Side-Chain Substitutions in a Nanobody Against a PTS Subunit IIA

A histidine on a strand, set among helices and loops, distinguished the site studied here on PTS sugar transporter subunit IIA from Calditrichota. The binder was a 125-residue nanobody. Every structure and every effect on binding described here came from computation, not experiment.

Target sequence: MRLDDYLDASLIDMNLKDGTKFEVIEALLDRLVAAGKVQDRERALHDVIEREKYLSTGFENGLAVPHAKTEAVSEMAMAFGLNRKGIDFDSLDGKPTHFVFLLLSPMHTGGPHIQILALIARNFQKPEIVERFRKASSVEEVIELLKAFK

Starting nanobody: QVQLQESGGGTVQPGGSLKLSCSAAPEGFDSDQMVGWFRQAPGQEREFVAGILLLFDVTYYADSVKGRFTISRDNAMNAVYLQMNSVKAEDTAVYYCAASGRYRRIREPSGYDYWGQGTQVTVSS

Predicted complex (target, then binder):
Amino acid sequence: MRLDDYLDASLIDMNLKDGTKFEVIEALLDRLVAAGKVQDRERALHDVIEREKYLSTGFENGLAVPHAKTEAVSEMAMAFGLNRKGIDFDSLDGKPTHFVFLLLSPMHTGGPHIQILALIARNFQKPEIVERFRKASSVEEVIELLKAFK
Amino acid sequence: QVQLQESGGGTVQPGGSLKLSCSAAPEGFDSDQMVGWFRQAPGQEREFVAGILLLFDVTYYADSVKGRFTISRDNAMNAVYLQMNSVKAEDTAVYYCAASGRYRRIREPSGYDYWGQGTQVTVSS
Repeated sequence: MRLDDYLDASLIDMNLKDGTKFEVIEALLDRLVAAGKVQDRERALHDVIEREKYLSTGFENGLAVPHAKTEAVSEMAMAFGLNRKGIDFDSLDGKPTHFVFLLLSPMHTGGPHIQILALIARNFQKPEIVERFRKASSVEEVIELLKAFK
Repeated sequence: QVQLQESGGGTVQPGGSLKLSCSAAPEGFDSDQMVGWFRQAPGQEREFVAGILLLFDVTYYADSVKGRFTISRDNAMNAVYLQMNSVKAEDTAVYYCAASGRYRRIREPSGYDYWGQGTQVTVSS
């Protein structure tokens, strides 16, 4: 599984806006909309907001992975954002979130949906990876880090 | 209502291994639960040992056990395990399994809704 296959410069926000976790999710969704990945913006937004309300996706070490299966996409689509100040994602360690991966998948998607989320979460348990993401200053740096995920 | 049962406790020599199990009755664990292992020595507060997000198979460990203990689950979500390797005297404690249907504060006892009765692990020569 290669995360860099799902992300390009248009889908990476190096200056993700401040706001509530729901406003941040909306901002990343709008990148997917602008890239033509989402057929029904309001449906996608509703589905991911409801999923986040059901079970928070704020993990430790500043990571959040908001996600949903939705009829609003025809293929899996992902956006990433980096926020320096920190966002309250109701995370596992009670600390602010800085790295947000939004994943939308078609309703029938099985294993690949979960595999991508698990890969991201596993790599953000590595202190050296977290530190490099924290210091990343360009889209190219983010893409290089994603290529190394195992 | 979910009831947790630990098993596998006992006496083990320093440097040895022991495997703990936690089962959830009556229907096993839901995949959207988090499960944690905690331990408590006499006169001390419960401390976090390891935790797992069942849906993602993502694991977390206290620094004192990293590299020595492994938390895992069976594929059917009937049990969660704690494999204890290279055990030390300081690992002597009652070990508790805990579960919550909400991903929050995985390292803190207050993050968990259900608790087992505990199983004793004693590390002695």

Residues are numbered sequentially along each chain, not by an antibody scheme, and belong to the nanobody unless marked as the target's. Each step modified the incumbent, the best design up to that point, and was judged against it.

1. Arg104Gly removed a CDR3 side chain that only grazed target Leu92. For predicted binding, the substitution was beneficial, and it was kept. Gly104 remained peripheral, but Tyr103 gained contact with target Leu92, while Arg105 exchanged its backbone hydrogen bond to that residue for packing against target Asp93 and Gly94. Glycine's flexibility may have let the loop settle differently.

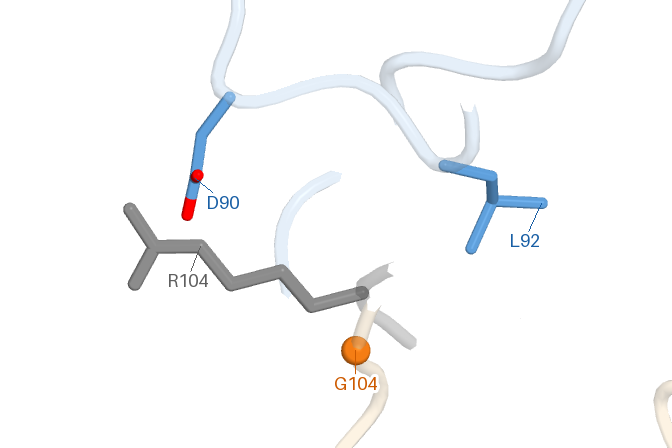
Arg104Gly near target Asp90 and Leu92, with the old side chain gray, the new one orange and target residues blue. In every panel, a dashed line is a polar contact in that particular model; the text counts only contacts that most of the models share.

2. Val58Leu lengthened a CDR2 residue that rested on the target's helical Ala118 and Ala121. The variant outperformed the incumbent in the prediction and replaced it. Leucine left target Ala118, kept Ala121 and reached Phe59 and Arg122, probably because its extra length spanned the gap between helix and loop.

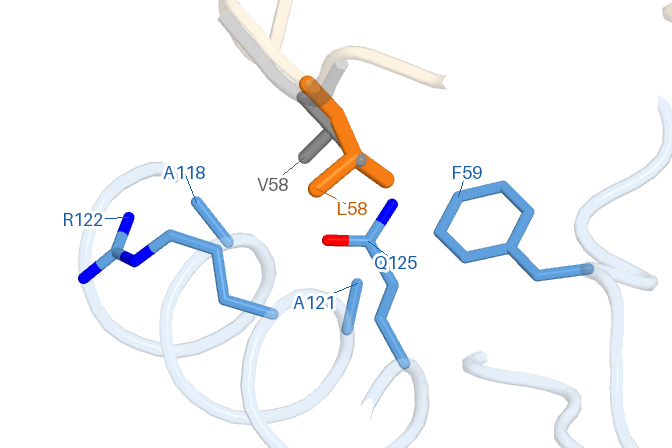
Val58Leu among target Phe59, Ala118, Ala121, Arg122 and Gln125.

3. Tyr60Lys replaced a CDR2 ring lying against target Glu60. Predicted affinity fell sharply, and the substitution was discarded. No reliable bound arrangement emerged. Although lysine could in principle pair with glutamate, the broad surface of a ring apparently mattered more.

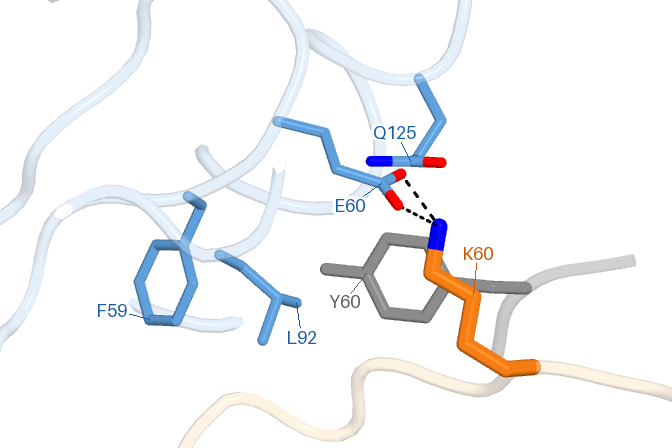
Tyr60Lys beside target Phe59, Glu60 and Leu92.

4. Phe56Asn altered a CDR2 residue nestled against target Phe59, Ile114 and Leu117. The change was very harmful to predicted binding and was rejected. The complex could not be modelled with confidence, plausibly because a small polar amide was a poor partner for these hydrophobic residues.

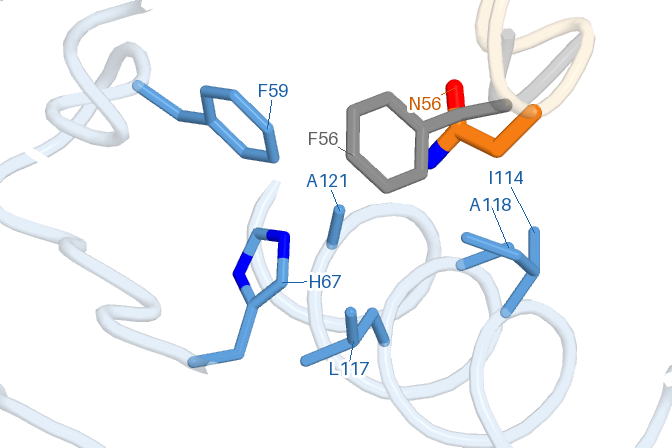
Phe56Asn, laid onto the earlier design's pose, with target Phe59, His67, Ile114 and Leu117.

5. Phe56Tyr added a hydroxyl to the same ring, which touched target Phe59, Ile114 and Leu117. The variant was predicted to outperform the incumbent by a wide margin and succeeded it. Tyrosine kept those contacts, added packing against target His67 and hydrogen-bonded to target Arg51; Tyr60 also met target Leu92. The pocket seemed to suit a hydrophobic ring with a polar tip.

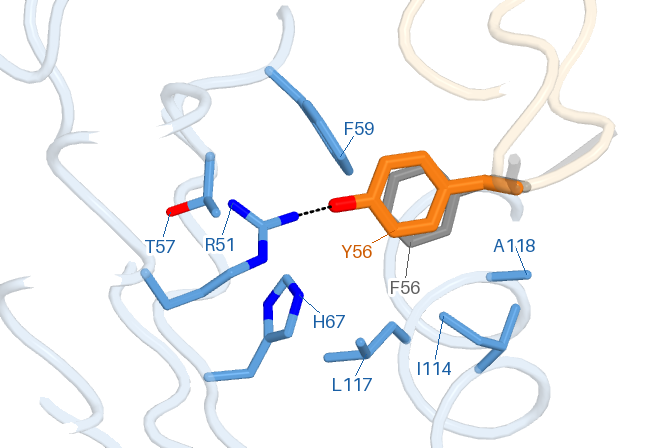
Phe56Tyr among target Arg51, Phe59, His67, Ile114 and Leu117.

6. Arg107Tyr replaced a CDR3 residue that lay against target Glu60 and formed a salt bridge with it. Computed affinity was reduced, so arginine stayed. Tyrosine hydrogen-bonded to target Glu60 and touched target Asp93, which Arg105 no longer contacted. A neutral hydrogen bond was probably inadequate compensation for a charge pair on this acidic surface.

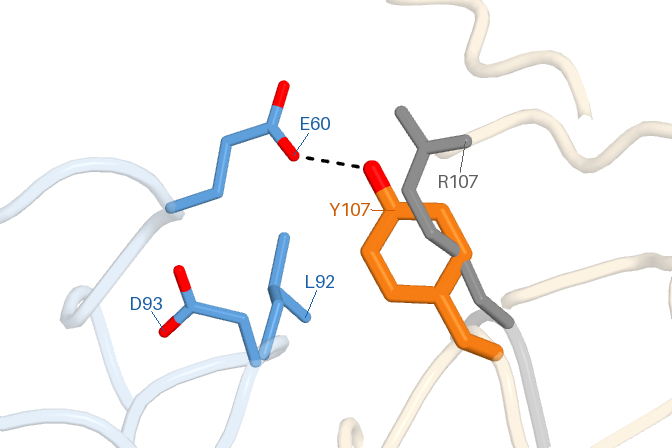
Arg107Tyr with target Glu60, Leu92 and Asp93.

7. Tyr56Phe, Gly104Arg and Glu108Ala were made together. Tyr56 had bonded to target Arg51 within its pocket, Gly104 had skimmed target Leu92, and Glu108 had no persistent partner. The combination was very harmful to predicted binding and was dropped. Phe56 stayed in the pocket without the hydrogen bond, positions 104 and 108 remained marginal, and Asp32 lost its packing against target Tyr54 and Leu55. Undoing two earlier gains was the likely cause, though the effect of Glu108Ala could not be separated.

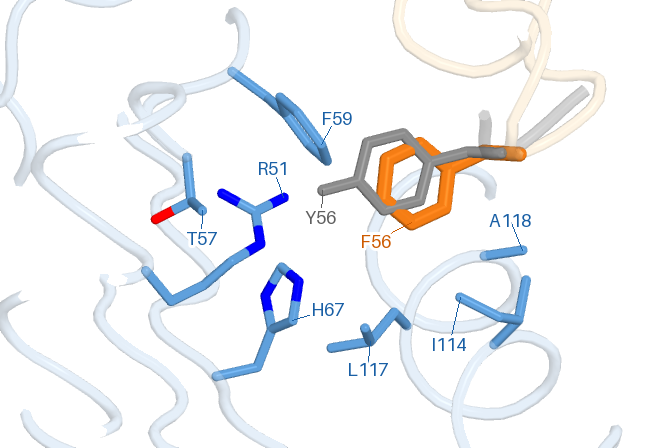
Tyr56Phe with target Arg51, Phe59, His67, Ile114, Leu117 and Ala118.

8. Asp30Asn, Tyr60Phe and Gly101Asp were also combined. Tyr60 had rested on target Glu60 and Leu92, whereas Asp30 in CDR1 and Gly101 in CDR3 had made no lasting contact. The variant outperformed the incumbent in the prediction, and all three substitutions were carried forward. Phe60 kept both partners, Asn30 remained unengaged, and Asp101 brushed target Leu55. Tyr56 now hydrogen-bonded to target His67 instead of packing against it, and Leu53 lost touch with target Leu92. No single substitution could be credited, but the hydroxyl at position 60 appeared dispensable.

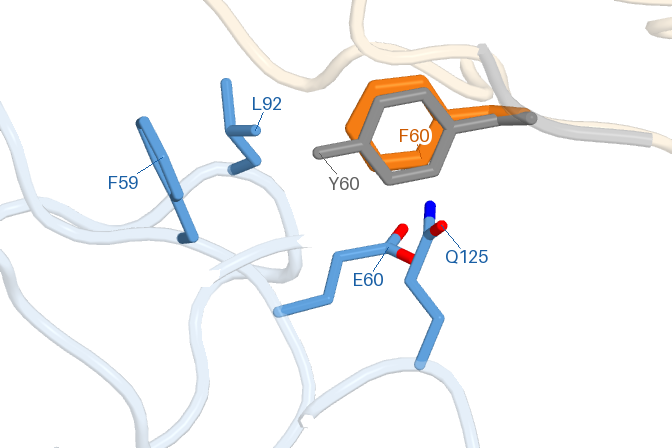
Tyr60Phe beside target Phe59, Glu60 and Leu92.

9. Tyr56Leu exchanged the ring that bonded to target Arg51 and His67 and pressed against target Phe59 and Leu117. Predicted affinity declined, and tyrosine was retained. Leucine touched target Phe59 and Ala118 but could form neither hydrogen bond, suggesting that hydrophobicity met only part of the pocket's needs.

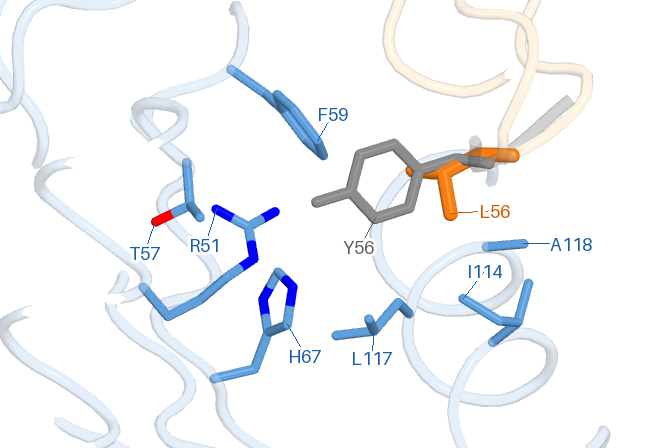
Tyr56Leu among target Arg51, Phe59, His67, Leu117 and Ala118.

10. Leu53Arg, Tyr56Thr and Arg105Ala were introduced at once. Leu53 in CDR2 had leaned on target Phe59, Tyr56 had linked target Arg51 and His67, and Arg105 had covered target Asp93 and Gly94. Together they were very harmful to predicted binding and were rejected. No dependable model of the complex resulted, and this step alone could not apportion the loss.

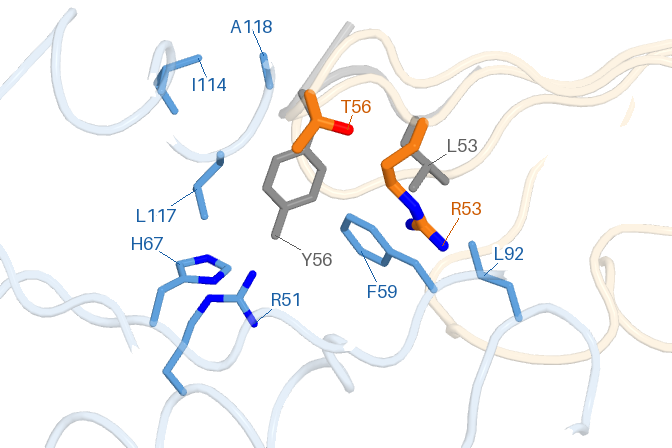
Tyr56Thr and Leu53Arg with target Arg51, Phe59, His67, Leu92 and Leu117.

11. Tyr103Ile replaced a CDR3 ring lying against target Leu55 and Leu92. The variant was predicted to underperform the incumbent severely and was set aside. Isoleucine still touched both leucines, but contacts lapsed elsewhere: Asp32 with target Leu55, Arg105 with target Gly94, and the Tyr56 hydrogen bond to target His67. The tyrosine may therefore have helped position the surrounding loops.

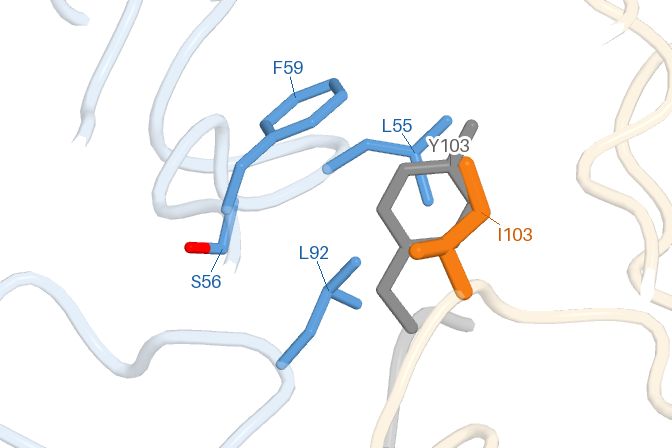
Tyr103Ile with target Leu55, Ser56, Phe59 and Leu92.

12. Arg105Ala, now alone, shortened the side chain lying across target Asp93 and Gly94. Modelled affinity was reduced, and arginine stayed. Alanine made only glancing contact with target Leu92, presumably being too short to cover that loop.

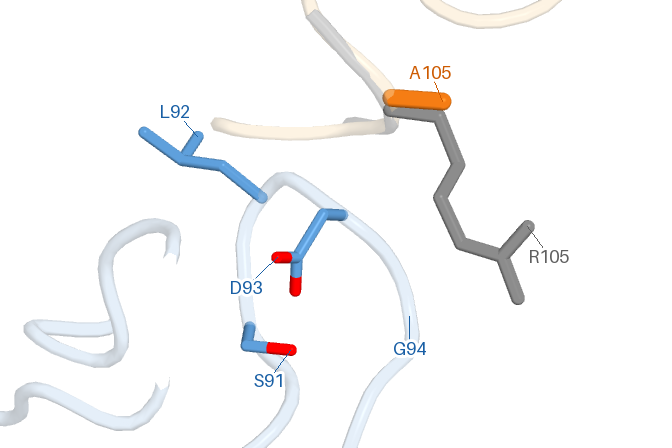
Arg105Ala beside target Ser91, Leu92, Asp93 and Gly94.

13. Leu53Arg, also alone, changed the residue resting on target Phe59. It was very harmful to predicted binding and was discarded. No credible bound arrangement was found, perhaps because a bulky charged group could not be buried in this hydrophobic spot. This substitution by itself could have accounted for the result of step 10.

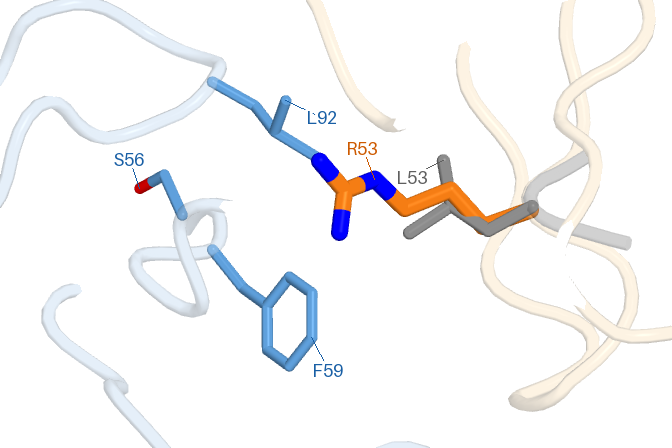
Leu53Arg near target Ser56, Phe59 and Leu92.

14. Tyr56Met put a flexible chain in place of the ring that bonded to target Arg51 and His67. In the prediction the variant fell far short of the incumbent, which stood. Methionine contacted target Phe59, Leu117 and Ala118 but, like leucine, made neither hydrogen bond, a likely source of the loss. The contacts did not explain why its penalty was larger than leucine's.

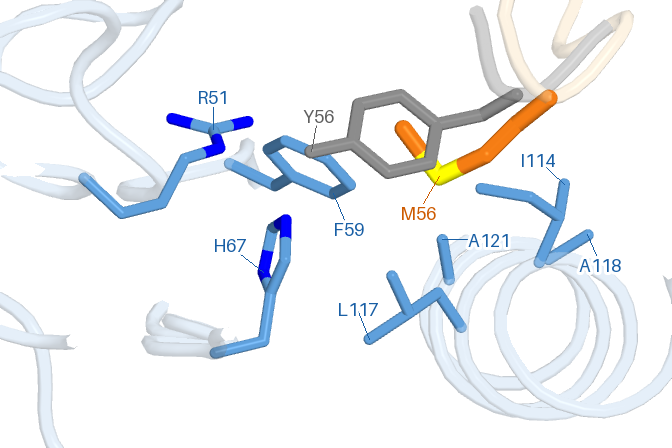
Tyr56Met among target Arg51, Phe59, His67, Leu117 and Ala118.

15. Leu58Ile moved the branch point of a side chain that by then touched target Phe59, Ala121, Arg122 and Gln125. Expected affinity was reduced, so leucine remained. Isoleucine kept target Phe59 and Ala121 but traded Arg122 and Gln125 for Ala118, which valine had also touched. Branching close to the backbone seemed to limit reach along the helix.

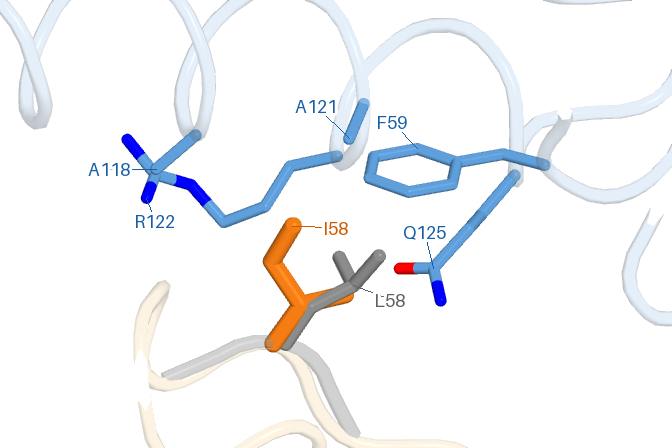
Leu58Ile among target Phe59, Ala118, Ala121, Arg122 and Gln125.

16. Tyr103Phe removed the hydroxyl from the ring contacting target Leu55 and Leu92. For predicted binding, the substitution was harmful, and it was rejected. Phenylalanine kept only target Leu55, Ile106 stopped packing against target Leu92, and Tyr56 lost its bond to target Arg51. Both ring and hydroxyl thus seemed to matter, although no hydrogen bond from Tyr103 to the target accounted for the hydroxyl's value.

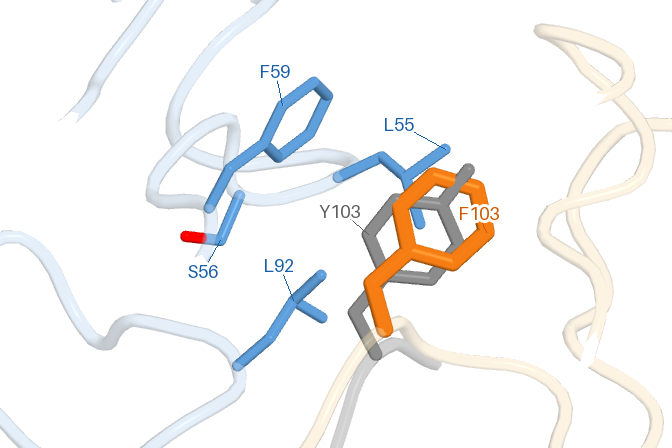
Tyr103Phe with target Leu55, Ser56, Phe59 and Leu92.

The best design was the incumbent from step 8, carrying Asp30Asn, Phe56Tyr, Val58Leu, Tyr60Phe, Gly101Asp and Arg104Gly. Its interface was modelled with confidence, and it was predicted to bind far better than the starting nanobody.

Final nanobody: QVQLQESGGGTVQPGGSLKLSCSAAPEGFNSDQMVGWFRQAPGQEREFVAGILLLYDLTFYADSVKGRFTISRDNAMNAVYLQMNSVKAEDTAVYYCAASDRYGRIREPSGYDYWGQGTQVTVSS

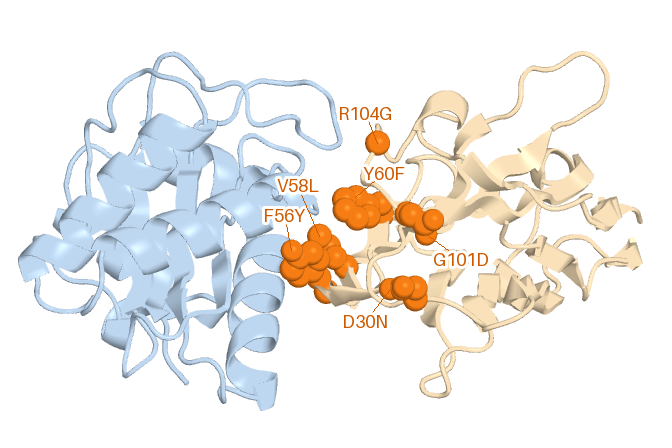
The final complex, with the target pale blue, the binder pale orange and side chains that differ from the start as orange spheres.

The predictions favored a hydrophobic CDR2 cluster around target Phe59: leucine at 53, leucine at 58 reaching along the helix, and above all tyrosine at 56, whose hydroxyl could bond to target Arg51 and His67. Around the neighboring target loops, they favored an aromatic ring at 60, tyrosine at 103, glycine at 104, arginine at 105 over target Asp93 and Gly94, and arginine at 107 paired with target Glu60. Asp32, Leu55, Thr59 and Ile106 also contacted the target but were never varied. The changes to avoid, by these predictions, were positive charge at 53 or 60, nonaromatic residues at 56, branching near the backbone at 58, shortening Arg105, neutralizing Arg107, and losing the hydroxyl at 56 or 103.